Interviewer: The target is a nucleoside 2-deoxyribosyltransferase from Nitrobacteraceae, possibly only one domain of it. Its sequence: MSSAVSLRHDDLPTADHFAAKRVVVCGSMAFAAQIRMIKDQLDTLNVRAVVPDDVDGDLKLYDTGSYLAFKKAVSVAHINKIKDPRTYAVLVANFDKNGIYGYVGANTFAEISVAFSSRKKIFLLSEIPPQYADELTAWGAIALNGDIPRLVRMYEQSCRHATAQLRFPQF
The binder is a nanobody, a single antibody domain that binds mainly through three loops, CDR1 to CDR3. The starting sequence: EVKLVESGGGLVQPGGSLRLSCAASGSISSRSNMGWYRQTPGKQRDLVADIINGRLILYGDSVKGRFTISRDNTKNTVYLQMNSLKPEDTAVYYCYGNSGEYGKYWGQGTQVTVSS

A model of the two together, with the target as the first chain:
């Protein structure tokens, strides 16, 4: 959030500017094409979506000489996206992999735990996998099973709620 | 074991239509992901359309509005209706599936050529 916030009511940012929440998409780069298409669909549905830098082709910005330095930079950038105050939720693009329906790998689970710690909503594109099921269930992860409209409705409700919260009480 | 068999490719004039079919043998869950990729010579396979969890439909930008993917679970078959075809749609089209049980699996491909 880069906008200045005034103490006077009529100086507050407009509802669109301040209430513009976003959804951070997480998932394996093995499915980068699907993740890119999910972002485009969410954009069409007026859900602001952010994807990992390596999905958007922002890898060129890291220009590192080693795999470990590259991996650290990508991880830090993505974690910062999740923690951002504008972030309403993460959407985990958990496609089937490694014999598991709705697979969640260790890297993605670490990002989910950052979302949980930062009090963000956790959506799984598919179902809750047996791996990490206790944590994901206890943390309130919502298994969409492809029901993107459900996420859109919840996002829209969150944006309306945030807009209502912008007003200061009358004295 | 799951085998995917594509059919319906061929030569068509610009502005024409084709319908690709992909029949799956074996037991495939209705929630598995199924879709279509295409590959032109010298390039990587591009995702054309995908049905995720039997429910979410995704299209690549270059085909959105012209192509329609659909699935008939009773026949274990995925279709790609391709309308308003353009020369840049010329490619080998591959059916693919992705499931927890079998991972990713591919058909042999079917050639689509759009030329006057």
């Amino acid at each position: 959030m880069s906008s200045a916030v005034s103490l006077r009511h009529d100086d507050l940012p407009t509802a669109d500017h301040f209430a513009a929440k976003r959804v951070v998409v997480c998932g394996s780069m093995a499915f980068a094409a699907q993740i890119r298409m999910i972002k485009d669909q969410l954009d069409t549905l007026n859900v602001r979506a952010v994807v990992p830098d390596d999905v958007d082709g922002d890898l060129k910005l890291y220009d590192t000489g080693s795999y470990l330095a590259f991996k650290k930079a990508v991880s830090v950038a993505h974690i910062n996206k999740i923690k951002d105050p504008r972030t309403y939720a993460v959407l985990v693009a958990n496609f089937d992999k490694n014999g598991i329906y709705g697979y969640v790998g260790a890297n993605t689970f670490a990002e989910i735990s950052v979302a949980f710690s930062s009090r963000k909503k956790i959506f799984l594109l598919s179902e809750i996998p047996p791996q990490y099921a206790d944590e994901l269930t206890a943390w309130g992860a919502i298994a969409l099973n492809g029901d993107i409209p459900r996420l859109v409705r919840m996002y829209e409700q969150s944006c309306r709620h945030a807009t209502a919260q912008l007003r200061f009480p009358q004295f | 074991e799951v085998k995917l068999v594509e059919s319906g490719g061929g030569l068509v004039q610009p502005g024409g239509s084709l319908r690709l079919s992909c029949a799956a043998s074996g037991s495939i869950s209705s929630r598995s992901n199924m879709g279509w990729y295409r590959q032109t010579p010298g390039k990587q396979r591009d995702l054309v359309a995908d049905i995720i969890n039997g429910r979410l439909i995704l299209y690549g930008d270059s085909v959105k509005g012209r192509f329609t993917i659909s699935r008939d679970n009773t026949k274990n078959t995925v279709y790609l209706q391709m309308n308003s075809l353009k020369p840049e749609d010329t490619a080998v089209y591959y059916c693919y599936g992705n499931s927890g049980e079998y991972g990713k699996y591919w058909g042999q491909g079917t050639q689509v050529t759009v030329s006057s």
Where on the target does it sit?

Designer: On a patch made of helix and loop. The helical part includes the target's Ala33, Gln34, Met37, Ile38, Gln41 and Ile148. The loops bring Phe31, Phe95 to Tyr101, Leu125, Ser126 and Asn145 to Asp147. So there are greasy spots, polar groups and some acid, notably Asp96 and Asp147. Numbering simply counts along each chain, not by an antibody scheme. Nobody has made or tested any of these proteins: the structures and the binding effects alike are computed predictions.

Interviewer: Start with CDR2, and L56M/L58P. In terms of binding, is this double mutant an improvement or a regression over the parent, the starting design?

Designer: In the parent, the binder's Leu56 packs against the target's Ile148, and Leu58 lies on Gln34, Met37 and Ile38. The mutant is predicted to be a regression, and a large one, so the parent stays. The model can't settle on how the mutant docks, so there are no new contacts to trust. Proline is rigid and may disturb the loop, but the two edits came together and neither can be singled out.

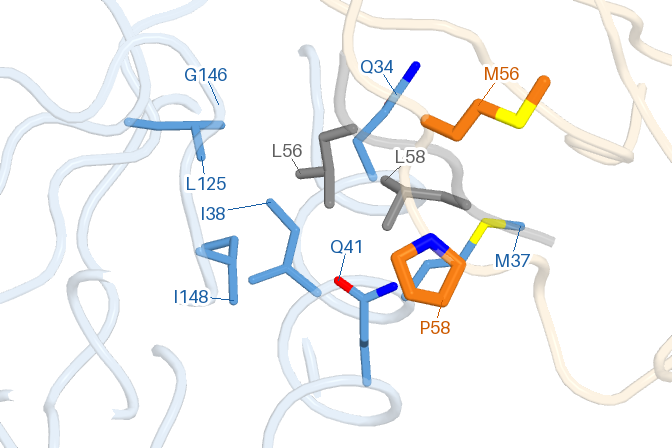
L56M/L58P laid onto the parent's pose, with the old side chains in gray, the new ones in orange and target residues including Gln34, Met37, Ile38 and Ile148 in blue. The close-ups each come from a single predicted structure, whose polar contacts are dashed; a bond that most other predictions lack is treated as absent in the text.

Interviewer: Now CDR3, with G100H. What does Gly100 do, and what's the edit likely to do to binding?

Designer: Gly100 has no side chain to offer; it makes a backbone-to-backbone hydrogen bond with the target's Gly99. The edit likely enhances predicted binding, so G100H joins the parent. That backbone bond survives, while His100 also packs against Asp96, Gly99, Ile100 and Tyr101 and hydrogen-bonds to Tyr101. The likely reason is that an aromatic, polar ring adds contact where there was none.

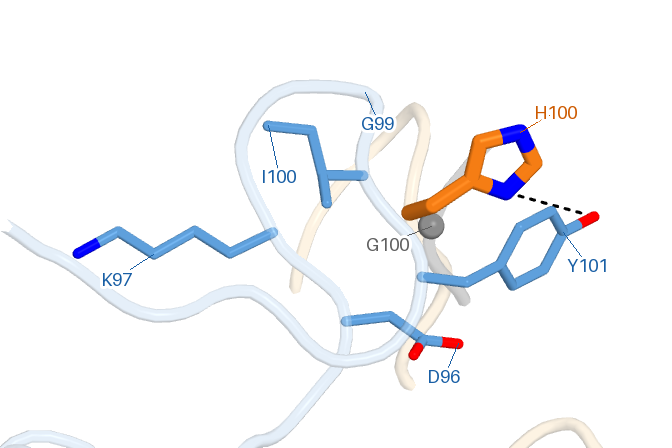
G100H beside the target's Asp96, Lys97, Gly99, Ile100 and Tyr101.

Interviewer: Next, N33W/N53Y, two larger aromatics. Can I order that without worrying about losing binding?

Designer: Look at the old residues first. Asn33, in CDR1, only grazes the target's Phe95. Asn53, in CDR2, hydrogen-bonds to Ser126 and packs against Asn145. And no, binding likely drops, by a large margin in the predictions; the parent is unchanged. The mutant has no reliable modelled pose. Two bulky rings may simply be too much for the space, though the pair can't be separated.

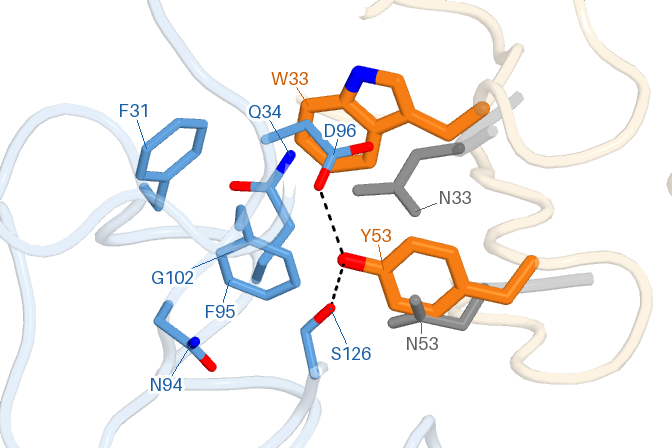
N33W/N53Y near the target's Phe95, Asp96 and Ser126.

Interviewer: Then Y96G, in CDR3. Is that mutant a stronger or weaker binder than the parent?

Designer: Tyr96 hydrogen-bonds to the target's Gln34. The mutant is predicted to be weaker, by a lot, and it is dropped. Gly96 makes no lasting contact, and nearby His100 and Lys104 lose packing on Asp96 and Phe31. Glycine removes both the ring and its hydroxyl, which probably costs the bond and some support for the loop.

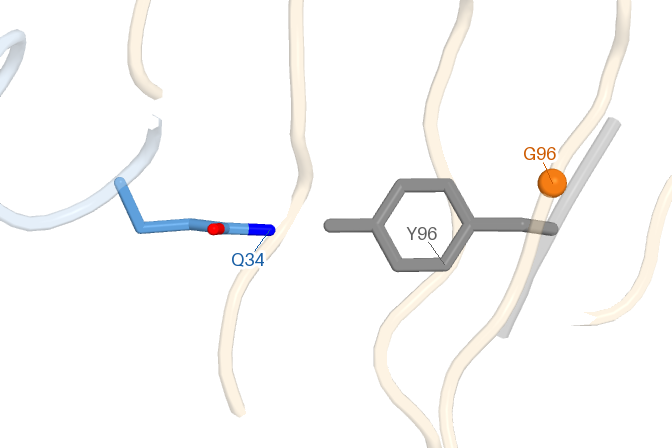
Y96G opposite the target's Gln34.

Interviewer: Back to CDR2 with L56G alone. Improvement or regression?

Designer: Leu56 is the residue packed on the target's Ile148. The prediction is a regression, again a large one, so Leu56 stays. Gly56 merely brushes Gly146. Asn33 now packs on Phe95 and Ile52 on Leu125, but those gains don't rescue the modelled binding. Losing a greasy side chain next to an isoleucine is the plausible cause.

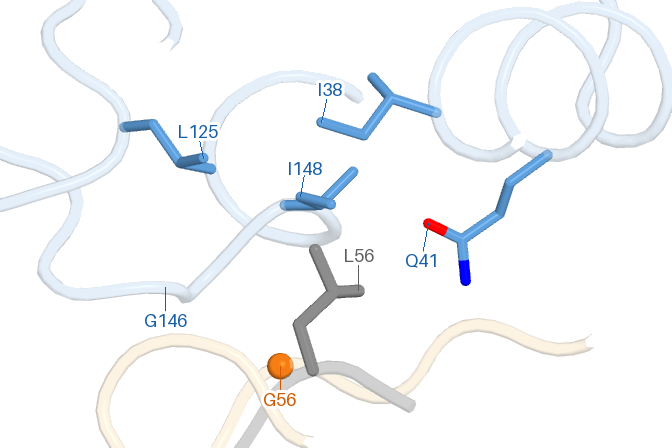
L56G near the target's Leu125, Gly146 and Ile148.

Interviewer: What about N33Q? What's it likely to do to binding?

Designer: Asn33 just grazes the target's Phe95. The edit is likely to enhance binding, according to the predictions, and it is carried forward: the parent now has G100H and N33Q. Gln33 packs properly against Phe95. Glutamine keeps the same polar group on a slightly longer chain, which probably lets it cover more of that ring.

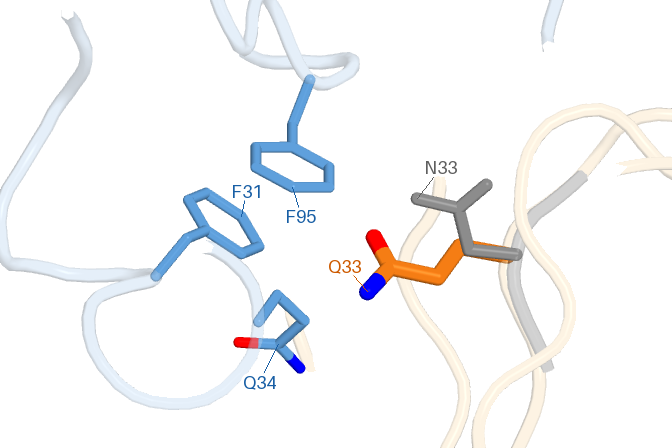
N33Q near the target's Phe31, Gln34 and Phe95.

Interviewer: Y102L, then, also in CDR3. Can I order it without worrying about losing binding?

Designer: Tyr102 has no lasting contact with the target. Even so, no: binding is predicted to drop heavily, and the parent keeps its tyrosine. Leu102 has no lasting contact either, so the interface doesn't explain the result. Tyr102 may help hold the binder's own loop in shape, but that is a guess.

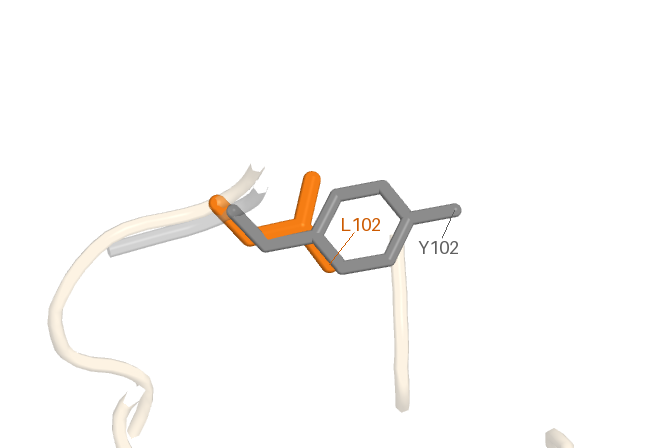
Y102L, a position with no target residue close enough to draw.

Interviewer: Y96Q puts a polar side chain where Tyr96 bonds to the target's Gln34. Stronger or weaker than the parent?

Designer: Weaker, by the predictions, plainly though not drastically; it isn't kept. Gln96 doesn't replace the bond to Gln34, and Gln33 loses its packing on Phe95. Ile52 does pick up packing on Gln34. Being polar seems not to be enough here without tyrosine's ring.

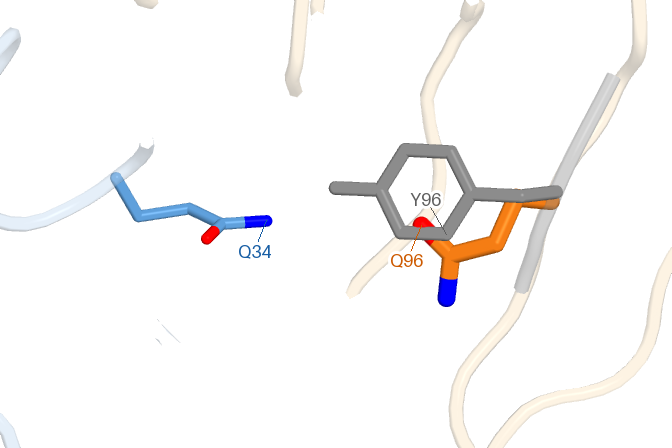
Y96Q opposite the target's Gln34.

Interviewer: L58S now. Leu58 lies on the target's Gln34, Met37 and Ile38. Is the mutant an improvement or a regression?

Designer: A regression, and a large one as modelled, so Leu58 remains. The binder settles in a different pose, where Ser58 only skims Gly146, Asp147, Ile148 and Pro149. A small polar side chain is a poor partner for Met37 and Ile38, which may be why the original placement isn't held.

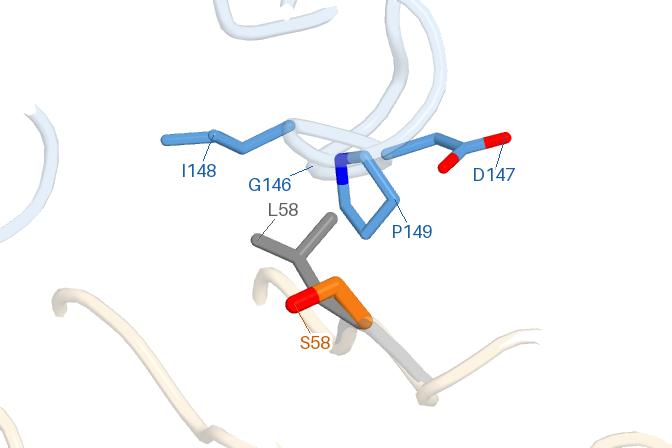
L58S in its own pose, with the old binder laid on, near the target's Gly146, Asp147, Ile148 and Pro149.

Interviewer: L58A stays nonpolar at that same position, against the same three residues. What's it likely to do to binding?

Designer: Likely diminish it, again by a large predicted margin, and the parent stands. No dependable pose emerges, so the new contacts can't be read. Alanine is greasy but short, and probably leaves much of the Met37 and Ile38 surface uncovered.

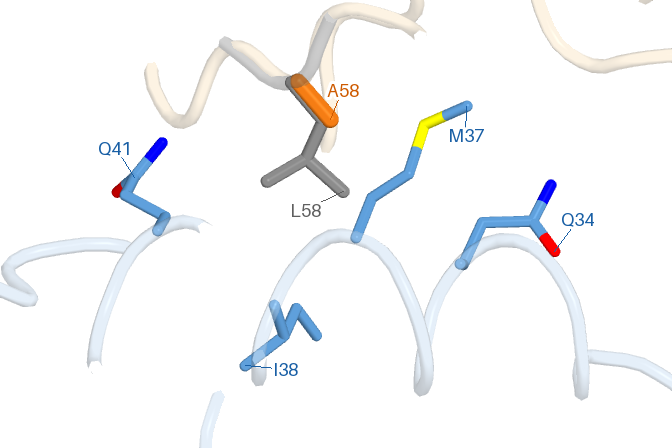
L58A laid onto the parent's pose, near the target's Gln34, Met37, Ile38 and Gln41.

Interviewer: Next is Q33E/I57Q. Can I order this one without worrying about losing binding?

Designer: Gln33 packs on the target's Phe95, and Ile57 hydrogen-bonds to Gln41 through its backbone. Yes, binding should improve, as predicted, and both edits enter the parent alongside G100H. Glu33 still packs on Phe95 and adds packing and a hydrogen bond to Gln34. Gln57 keeps the backbone bond. Arg31 moves too, giving up Asp96, Ser126 and Glu127 for a hydrogen bond to Asn145. The new polar contact at Gln34 may help, but the two edits' shares can't be separated.

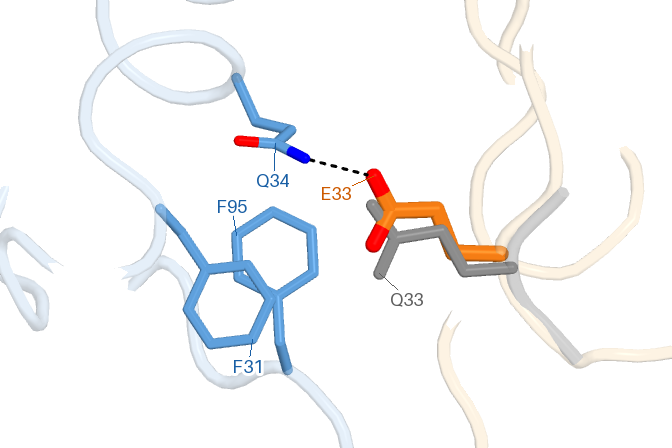
The Q33E part of the double edit, near the target's Phe31, Gln34 and Phe95.

Interviewer: L58F, a larger greasy residue. In this parent Leu58 packs on the target's Met37, Ile38 and Gln41. Stronger or weaker?

Designer: Weaker, with a large predicted loss; leucine stays. The docking can't be modelled with confidence, so there are no contacts to compare. Phenylalanine is greasy enough, so its bulk is the likelier problem.

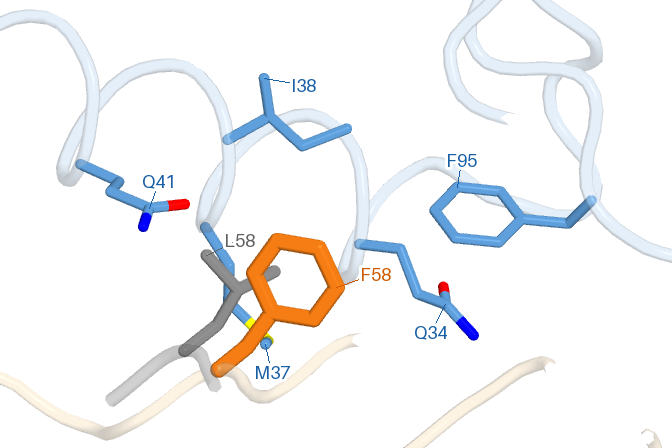
L58F near the target's Met37, Ile38 and Gln41.

Interviewer: Y59W/Y96F swaps two aromatics for aromatics. Improvement or regression?

Designer: Tyr59, in CDR2, barely reaches the target's Met37, while Tyr96 holds its bond to Gln34. The mutant is predicted to be a regression, a plain one, and neither edit is kept. Trp59 touches Met37 as lightly as before, and Phe96 only brushes Gln34. Phenylalanine lacks the hydroxyl, so the lost bond is a fair suspect, though the edits were tried together.

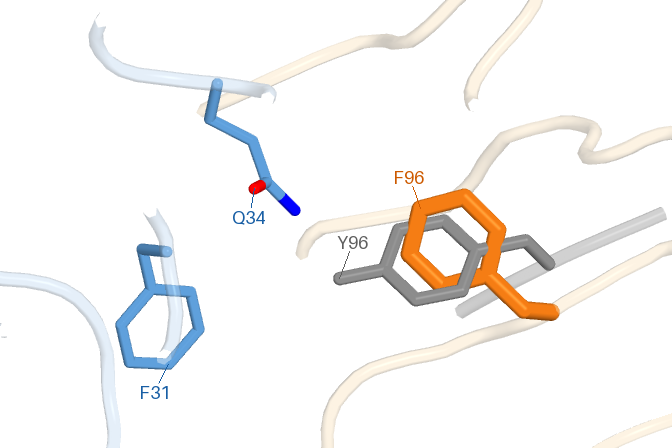
The Y96F part of the double edit, near the target's Phe31 and Gln34.

Interviewer: And Y96S/K104M? What's that likely to do to binding?

Designer: Tyr96 bonds to the target's Gln34; Lys104, also in CDR3, packs on Phe31 and hydrogen-bonds to the backbone of Ala30. The pair likely diminishes binding, with a large predicted drop, so the parent holds. Neither new residue makes a lasting contact, and Asn98 loses its packing on Phe31. Arg31 gains a salt bridge with Glu127 and His100 a bond to Tyr101, evidently not enough. Losing two polar anchors together probably hurts, in unknown proportions.

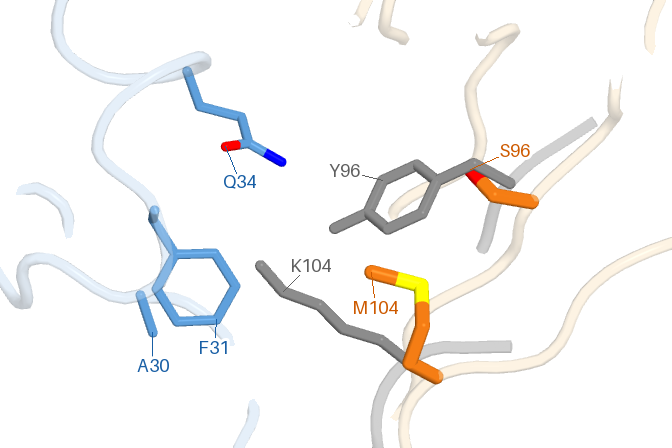
Y96S/K104M near the target's Ala30, Phe31 and Gln34.

Interviewer: Y96Q comes round again, now with Glu33 and Gln57 in place. Tyr96 still bonds to the target's Gln34. Can I order it safely this time?

Designer: No, binding likely drops, a plain predicted loss as before, and Tyr96 stays. Gln96 again finds no lasting partner. Arg31 gains a salt bridge with Glu127, without making up the difference. The same reading fits: glutamine's polarity doesn't stand in for tyrosine.

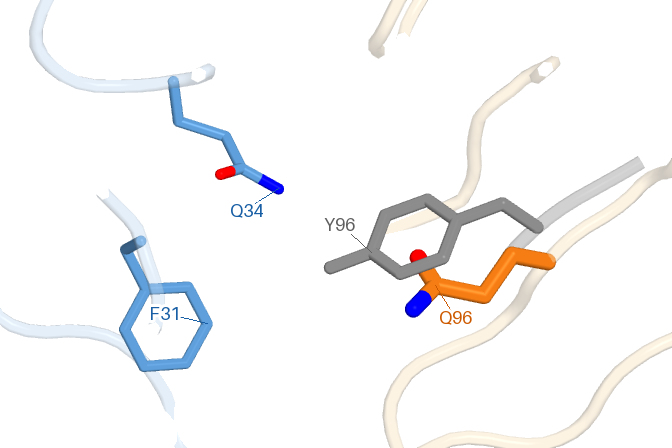
Y96Q in the newer parent, near the target's Phe31 and Gln34.

Interviewer: R31G, in CDR1. Arg31 hydrogen-bonds to the target's Asn145. Is the mutant stronger or weaker?

Designer: Weaker, a plain loss in the predictions, so Arg31 is retained. Gly31 barely meets Asp96, and Asn53 no longer packs on Gly146. His100 gains a bond to Tyr101. Glycine has no side chain to replace arginine's long, charged one, which likely accounts for the drop.

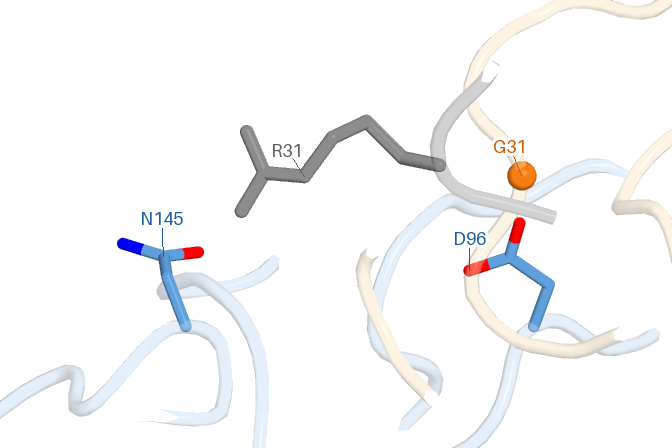
R31G near the target's Asp96 and Asn145.

Interviewer: So which design comes out best?

Designer: The parent as it now stands, with N33E, I57Q and G100H relative to the start. It is predicted to bind far better than the starting design, in a confidently modelled pose. Its sequence: EVKLVESGGGLVQPGGSLRLSCAASGSISSRSEMGWYRQTPGKQRDLVADIINGRLQLYGDSVKGRFTISRDNTKNTVYLQMNSLKPEDTAVYYCYGNSHEYGKYWGQGTQVTVSS

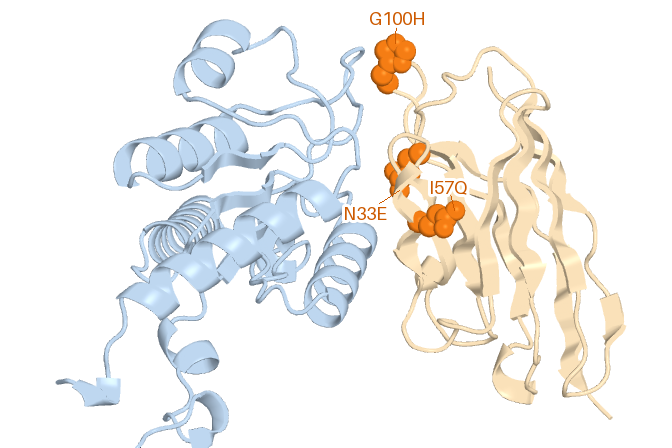
The whole final complex, with the target in pale blue, the binder in pale orange and the changed side chains as orange spheres.

Interviewer: What does this target want from a binder?

Designer: The predictions favor a leucine at 58, against the target's Met37 and Ile38. Serine, alanine and phenylalanine all fail there, so size matters as well as greasiness; proline also failed, but only alongside L56M. Keep a greasy side chain at 56 by Ile148, since glycine costs a lot.

At 96, keep tyrosine for Gln34. Glycine and glutamine lose out on their own, and phenylalanine and serine did so in pairs, which suggests that ring and hydroxyl both count. At 100, histidine beats glycine beside Asp96 and Tyr101.

At 33, favor a mid-sized polar side chain that reaches Phe95. Glutamine helps by itself; glutamate, which also bonds to Gln34, is favored only together with I57Q. Be wary of large aromatics at 33 and 53, though they were tried only as a pair. Keep arginine at 31, near Asn145 and the acidic residues. Lysine at 104 is probably worth keeping for Ala30 and Phe31, but it was never tested alone. And leave Tyr102 in place: the predictions punish its loss, even though the contacts don't say why.